Interviewer: What chemical problem does this site on Aeropyrum pernix uracil phosphoribosyltransferase pose?

Designer: It is mostly strands and loops, where charged side chains mingle with tyrosines and prolines. A binder must fit that uneven surface and compensate for the water it strips from polar groups. All structures here are predicted, and changes in binding are computed from them, not measured.

Interviewer: The target sequence is: MVAAVRVIGGETPLARYVLKVLRDRTTGFPEFRRYVRIAGSILAVYIAGELGWVEEEVETPLGAKAKELAPAGPVYLVGILGASLPMVEGFASMMPEARIALVAARRVEEPGRLKIEVYYSRLPRMFDGPAVVLDPMLATGKTVAEAVRLARDRGASKVVIGSIIASRQGVEYISSLYGDTPIYTLALDPELDENYFIVPGLGDAGDRALGVEP

The starting nanobody is: EVQLVESGGGLVQPGGSLRLSCAASGFTFSSNRMSWVRQAPGKGLEWIGRITSGGSTDYNPSLKSLVTISRDNSKNTLYLQMNSLRAEDTATYYCARTYQYEETYQGKTTSWEEYDYWGQGTTVTVSS

This is the structural model for those sequences.
């Protein structure tokens, strides 16, 4: 089974404008952070179709009734800590009752392989609704895959991935593990470099969003 | 949509009894810990007690002799039985869902709880 990938840059020029700001090397960290947040809001609009909705009747100030939609139940955002902080906030601003779970991971150097260690998490005991895994950069896919695993292990029956930029390699990796997990991204870039950065990408999203060099 | 709807409030004589209900929808009731909380007019919130998914209860020590919390998972309903009511038990009574999460750092896990959904409340007045 192959994961469904939806590239939002092909669906709205606003996504391309956000990408222009984020990709530009001259964009400073306050503006970069602001546009990561905006990317999160755009992702919420597109990912909403995956989340489950029920009709709900409301009464307007005129006393008239209208049928609208409400979330069918709880919704969870799983943020991959670092640059995802503003992205998660942007998503949550569109769905303010969504719960925020957190995963922090680091690269552990071992000869001949890339190893990812989750050293901190804050997760609901049970995901009793859909989970949206958010990471600005879906590069190798290893960290995102671990977040998907954690959500599924805690009962999430529906998981969706949102990123600003995904690599072809990262998408293929996720598809190999979780072929029924949709991926929404503003852009899909063709390659990773020798250090696993997405090319053309946008550089290091964490450094650029947080204003603190490692 | 998560909803909690309390009912069963009203006027009751001192020394009387009353059973409150809380109808739950929009989540898996049987998997969630639930609580009762009250607020007397002009006062802060007072925790009454909680019940686990399996039916184990824990109560505010000052109220333990007066209240019993139960649940019927097949009906998605939480109950509060109150006995020997006094004028000071006049309050709005709320049911609340307990949200549980875990924080793990360097392999060590801490569990946390908070109340994430509340009902609108049902008013109990204890008066002659």

Designer: Numbering runs sequentially along each chain, without an antibody scheme. This first parent has no reliable predicted placement on the target.

Interviewer: Should I expect asparagine 32 to aspartate, in the binder's CDR1 loop, to change binding?

Designer: Yes, for the worse, by prediction. The replacement adds negative charge with little change in shape, but neither version docks convincingly, so contacts cannot explain the result.

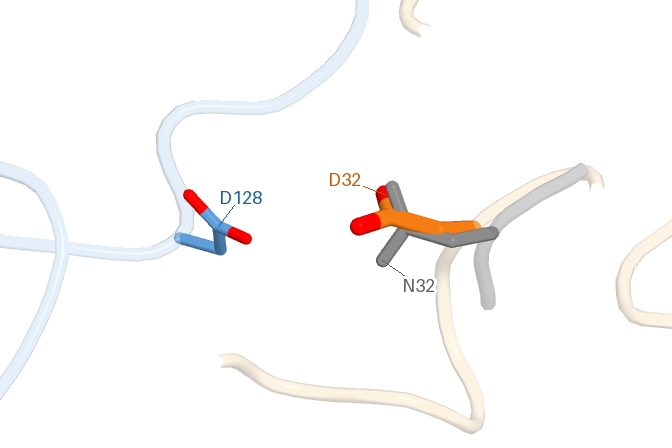
Asparagine 32 to aspartate near target Asp128, with the old side chain gray, the new one orange and the target blue. These views use one predicted model apiece and draw its polar contacts as dashes; the description keeps to bonds found in a majority of the models.

Interviewer: What is the verdict on glycine 26 to leucine in CDR1, with aspartate 116 to tryptophan in CDR3?

Designer: Looser predicted binding. Both add hydrophobic bulk, but the mutant's placement stays uncertain, and their effects cannot be separated.

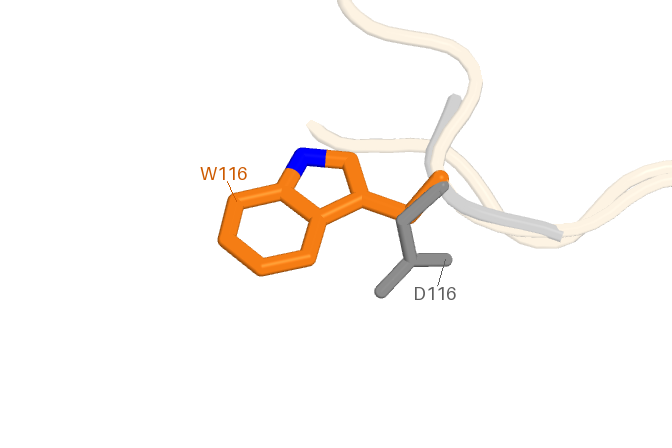
Aspartate 116 to tryptophan, with the old binder laid onto the new pose.

Interviewer: Were CDR3 to carry glutamine 100 to methionine, tyrosine 105 to valine and tyrosine 117 to isoleucine, how would the binder fare?

Designer: Likely worse than the parent. Trading these polar groups for greasier side chains yields no dependable interface to interpret. The starting sequence remains the parent.

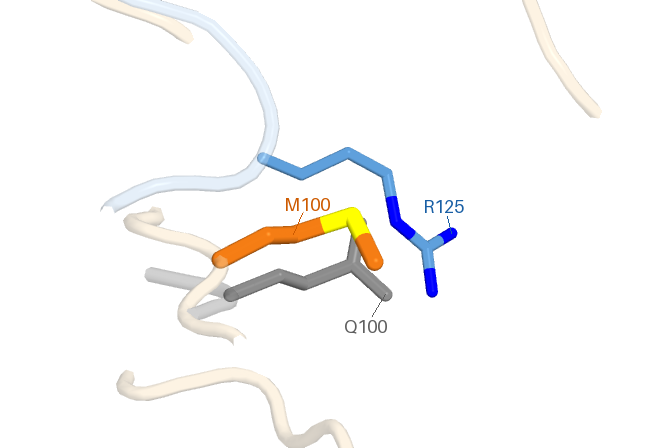
Glutamine 100 to methionine, near target Arg125.

Interviewer: With glutamine 100, glutamine 106 and serine 111 each changed to glutamate, would you call the binder stronger or weaker?

Designer: Stronger, in the prediction, and this mutant becomes the parent. A defined interface appears along CDR3. Binder Glu100 and Glu111 form salt bridges with target Arg125, and Glu100 also rests against that residue and shares a backbone hydrogen bond with it. Binder Glu106 pairs with target Arg106 and bonds backbone to backbone with target Tyr119, despite the nearby negative charge of target Glu117. Matching acids to arginines plausibly helps, though no single replacement can take the credit.

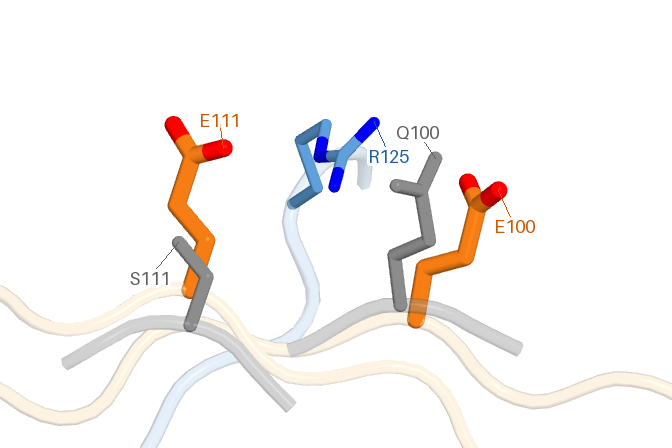
Glutamine 100 and serine 111 to glutamate, with target Arg125.

Interviewer: Would it hold more firmly with glutamates 100 and 106 returned to glutamine, plus glutamate 111 to tyrosine?

Designer: No, less firmly, as modelled. All three acids that pair with target Arg125 and Arg106 become neutral, and the defined placement disappears.

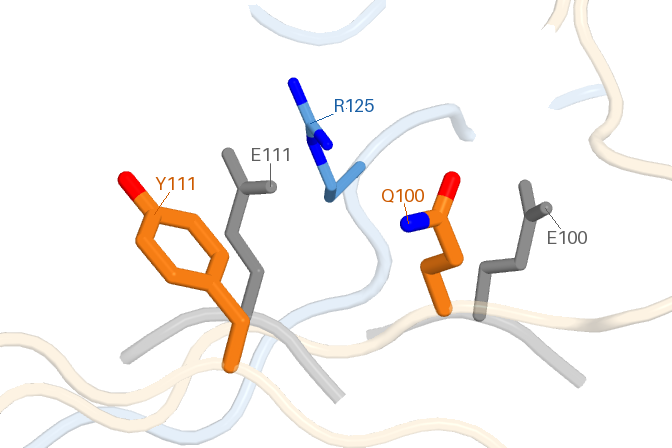
Glutamate 100 to glutamine and glutamate 111 to tyrosine, with target Arg125.

Interviewer: Would binding stay intact with glutamates 100 and 106 to glutamine, plus aspartate 116 to phenylalanine?

Designer: It is predicted to change for the worse. Besides neutralizing the two glutamates, this removes the acid that pairs with target Arg99. Binder Glu111 remains, yet docking becomes uncertain.

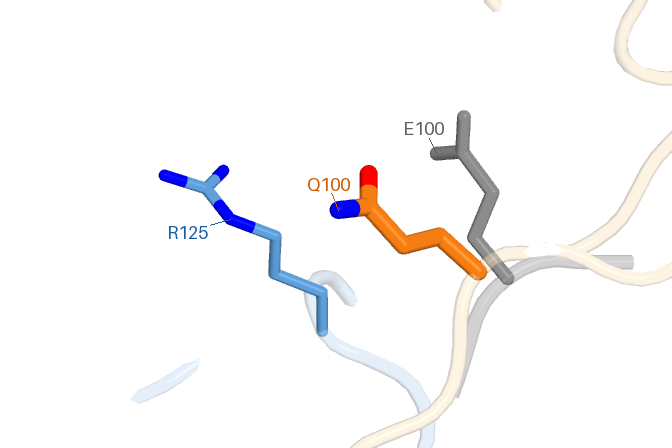
Glutamate 100 to glutamine, beside target Arg125.

Interviewer: Tighter, looser or the same for glutamates 100 and 106 to glutamine, with tyrosine 117 to valine?

Designer: Looser, as computed, again without a reliable placement. Binder Tyr117 makes no consistent target contact in the parent, so suspicion falls on the missing acids, although the tyrosine could support the loop.

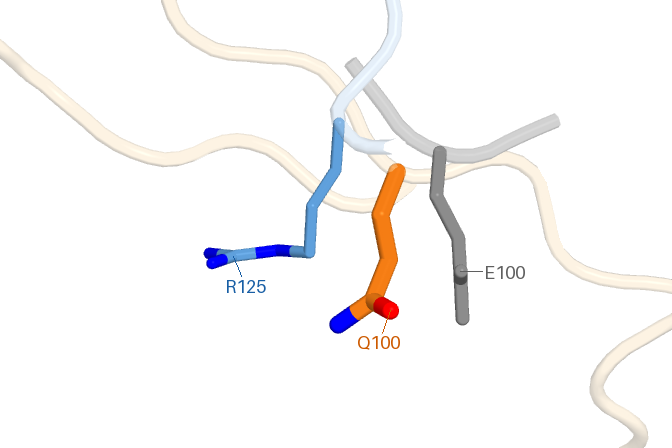
Target Arg125 and the replacement of glutamate 100 by glutamine.

Interviewer: And how would glutamates 100 and 106 to glutamine fare with tyrosine 117 to lysine?

Designer: Likely worse than the parent, which keeps its glutamates. Docking is again unresolved. Every mutant restoring both glutamines loses ground, suggesting that their shared loss of charge matters, though it is never isolated.

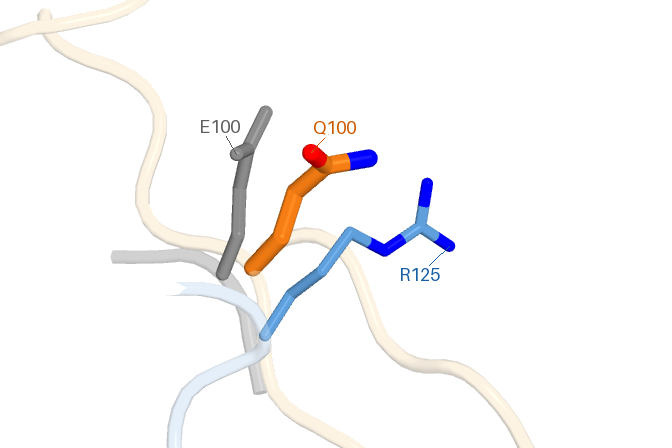
Glutamate 100 to glutamine, shown with target Arg125.

Interviewer: Would asparagine 32 to tyrosine make a stronger or weaker binder?

Designer: Much stronger, by prediction, and it is carried forward. The asparagine only grazes target Arg99, whereas tyrosine lies against target Gly73 and Pro74 and hydrogen-bonds to the Gly73 backbone. A ring with a hydroxyl plausibly suits this loop, offering reach and surface that asparagine and aspartate lack.

The binder also shifts. Its Ser31 trades contact with target Gly73 for a hydrogen bond to the target's Ala72 backbone, and its Tyr99 meets target Pro74. Binder Arg97 leaves the like charge of target Arg99 and pairs with target Glu97, while binder Asp116 loses its salt bridge. The gain may reflect this whole rearrangement.

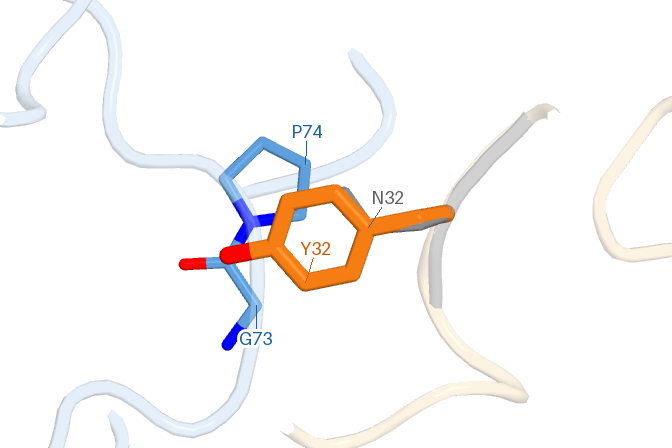
Asparagine 32 to tyrosine near target Gly73 and Pro74, with the old binder laid onto the new pose.

Interviewer: Would tyrosine 101 to phenylalanine, in CDR3, give a firmer hold?

Designer: No, the expected hold is about the same, so the parent stays. Either ring sits against target Arg122, Leu123 and Pro124, suggesting that the hydroxyl adds little. Elsewhere, binder Arg33 gains packing against target Asp128, and binder Glu106 loses its backbone bond.

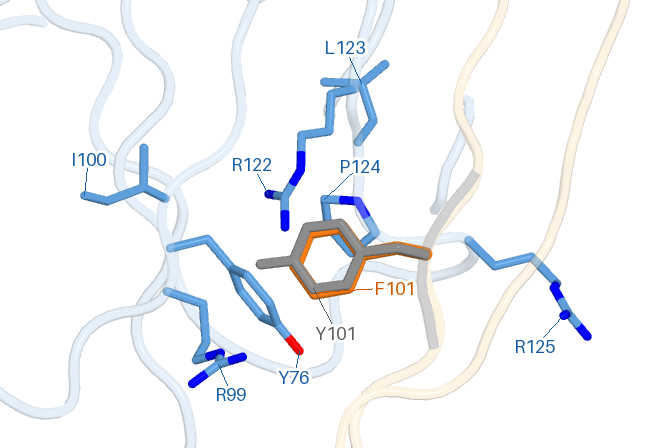
Tyrosine 101 to phenylalanine, with target residues including Arg122, Leu123 and Pro124.

Interviewer: Should I expect tyrosine 101 to tryptophan to change binding?

Designer: Yes, for the better, as modelled, making this the parent. Tryptophan keeps those three contacts and also reaches target Tyr76, Arg99, Ile100 and Ala101. Its double ring probably fills space that both tyrosine and phenylalanine leave open.

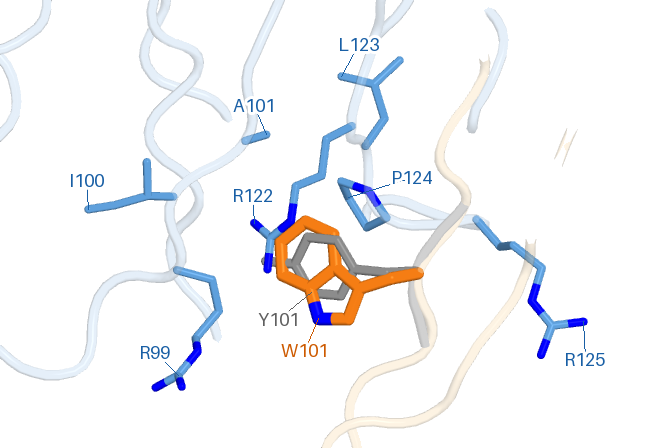
Tyrosine 101 to tryptophan, amid target Arg99 to Ala101 and Arg122 to Arg125.

Interviewer: Your verdict on threonine 28 to tyrosine, in CDR1, with glutamate 100 to isoleucine?

Designer: About the same predicted binding, so neither is kept. Binder Tyr28 settles against target Val54 and Ala72, which threonine only brushes. Binder Ile100 retains the packing and backbone bond with target Arg125 but cannot form the salt bridge. Binder Arg33 and Glu106 lose their bridges too, although Glu106 also escapes target Glu117. New packing may offset these losses, or those charges may matter less in this parent.

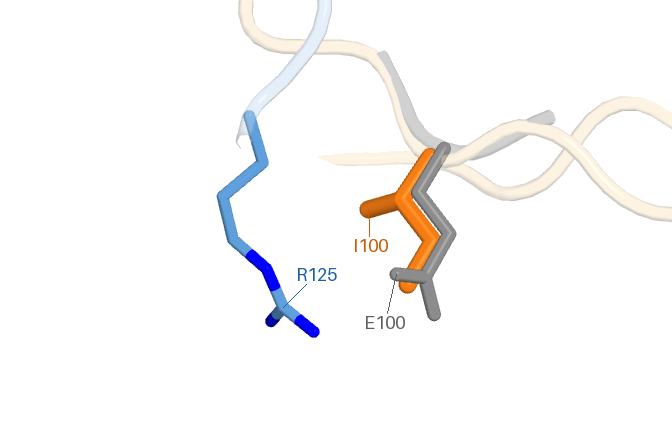
Glutamate 100 to isoleucine, beside target Arg125.

Interviewer: Were CDR3 to carry threonine 104 to glutamine, how would it fare?

Designer: Likely on par with the parent, which stays. Both residues bond to target Ser121 backbone to backbone, which may explain the tolerance. Binder Glu106 loses its salt bridge and backbone bond, but also its unfavorable proximity to target Glu117.

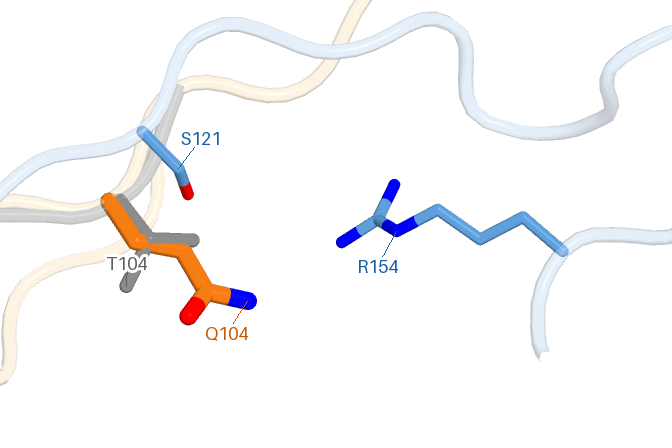
Threonine 104 to glutamine, with target Ser121 and Arg154.

Interviewer: Stronger or weaker with glycine 26 to lysine, serine 31 to threonine and tyrosine 105 to leucine?

Designer: Slightly weaker, as computed, so none is kept. Position 26 still only skims target Glu56, and position 31 keeps its bond to target Ala72. Leucine contacts target Tyr120 alone, where tyrosine also covers target Tyr119. That loss may outweigh new contacts from binder Arg33 to target Met126 and binder Glu102 to target Arg125, but the cause is not isolated.

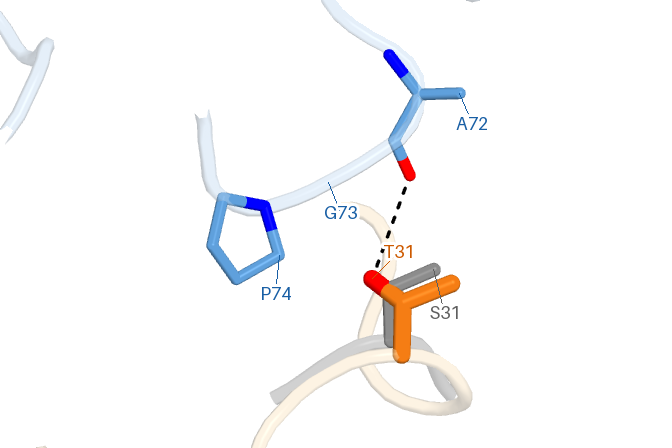
Serine 31 to threonine, with target Ala72, Gly73 and Pro74.

Interviewer: Which design ranks best overall?

Designer: The one carrying Tyr32, Glu100, Trp101, Glu106 and Glu111, predicted to bind far better than the start. Its sequence is: EVQLVESGGGLVQPGGSLRLSCAASGFTFSSYRMSWVRQAPGKGLEWIGRITSGGSTDYNPSLKSLVTISRDNSKNTLYLQMNSLRAEDTATYYCARTYEWEETYEGKTTEWEEYDYWGQGTTVTVSS

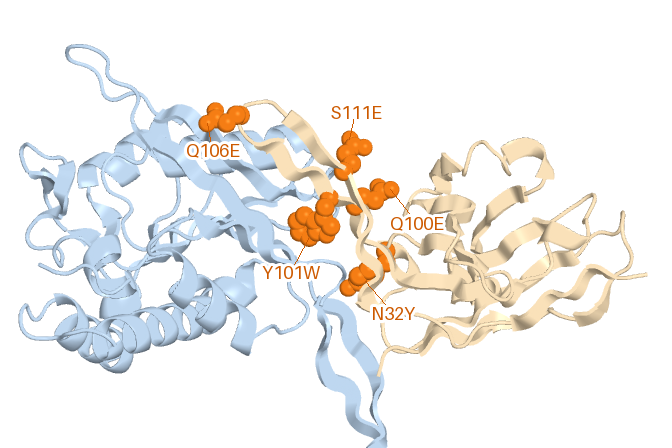
The final complex, with the target pale blue, the binder pale orange and side chains that differ from the start as orange spheres.

Interviewer: What does this target want from a binder?

Designer: The predictions favor an acidic CDR3 running along a target strand, with backbone bonds from binder positions 100, 102, 104 and 106. In the final model, binder Glu100 and Glu111 pair with target Arg125, Glu102 with target Arg154, and Glu106 with target Arg106. Binder Glu114 and, once again, Asp116 meet target Arg99, while binder Arg33 and Arg97 answer target Asp128 and Glu97.

They also favor well-placed rings on the binder: tyrosine at 32 against the target's glycine and proline, tryptophan at 101 across neighboring strands and, less certainly, tyrosine at 105. Position 104 tolerates glutamine. They disfavor aspartate at 32, and combinations that put glutamine at both 100 and 106.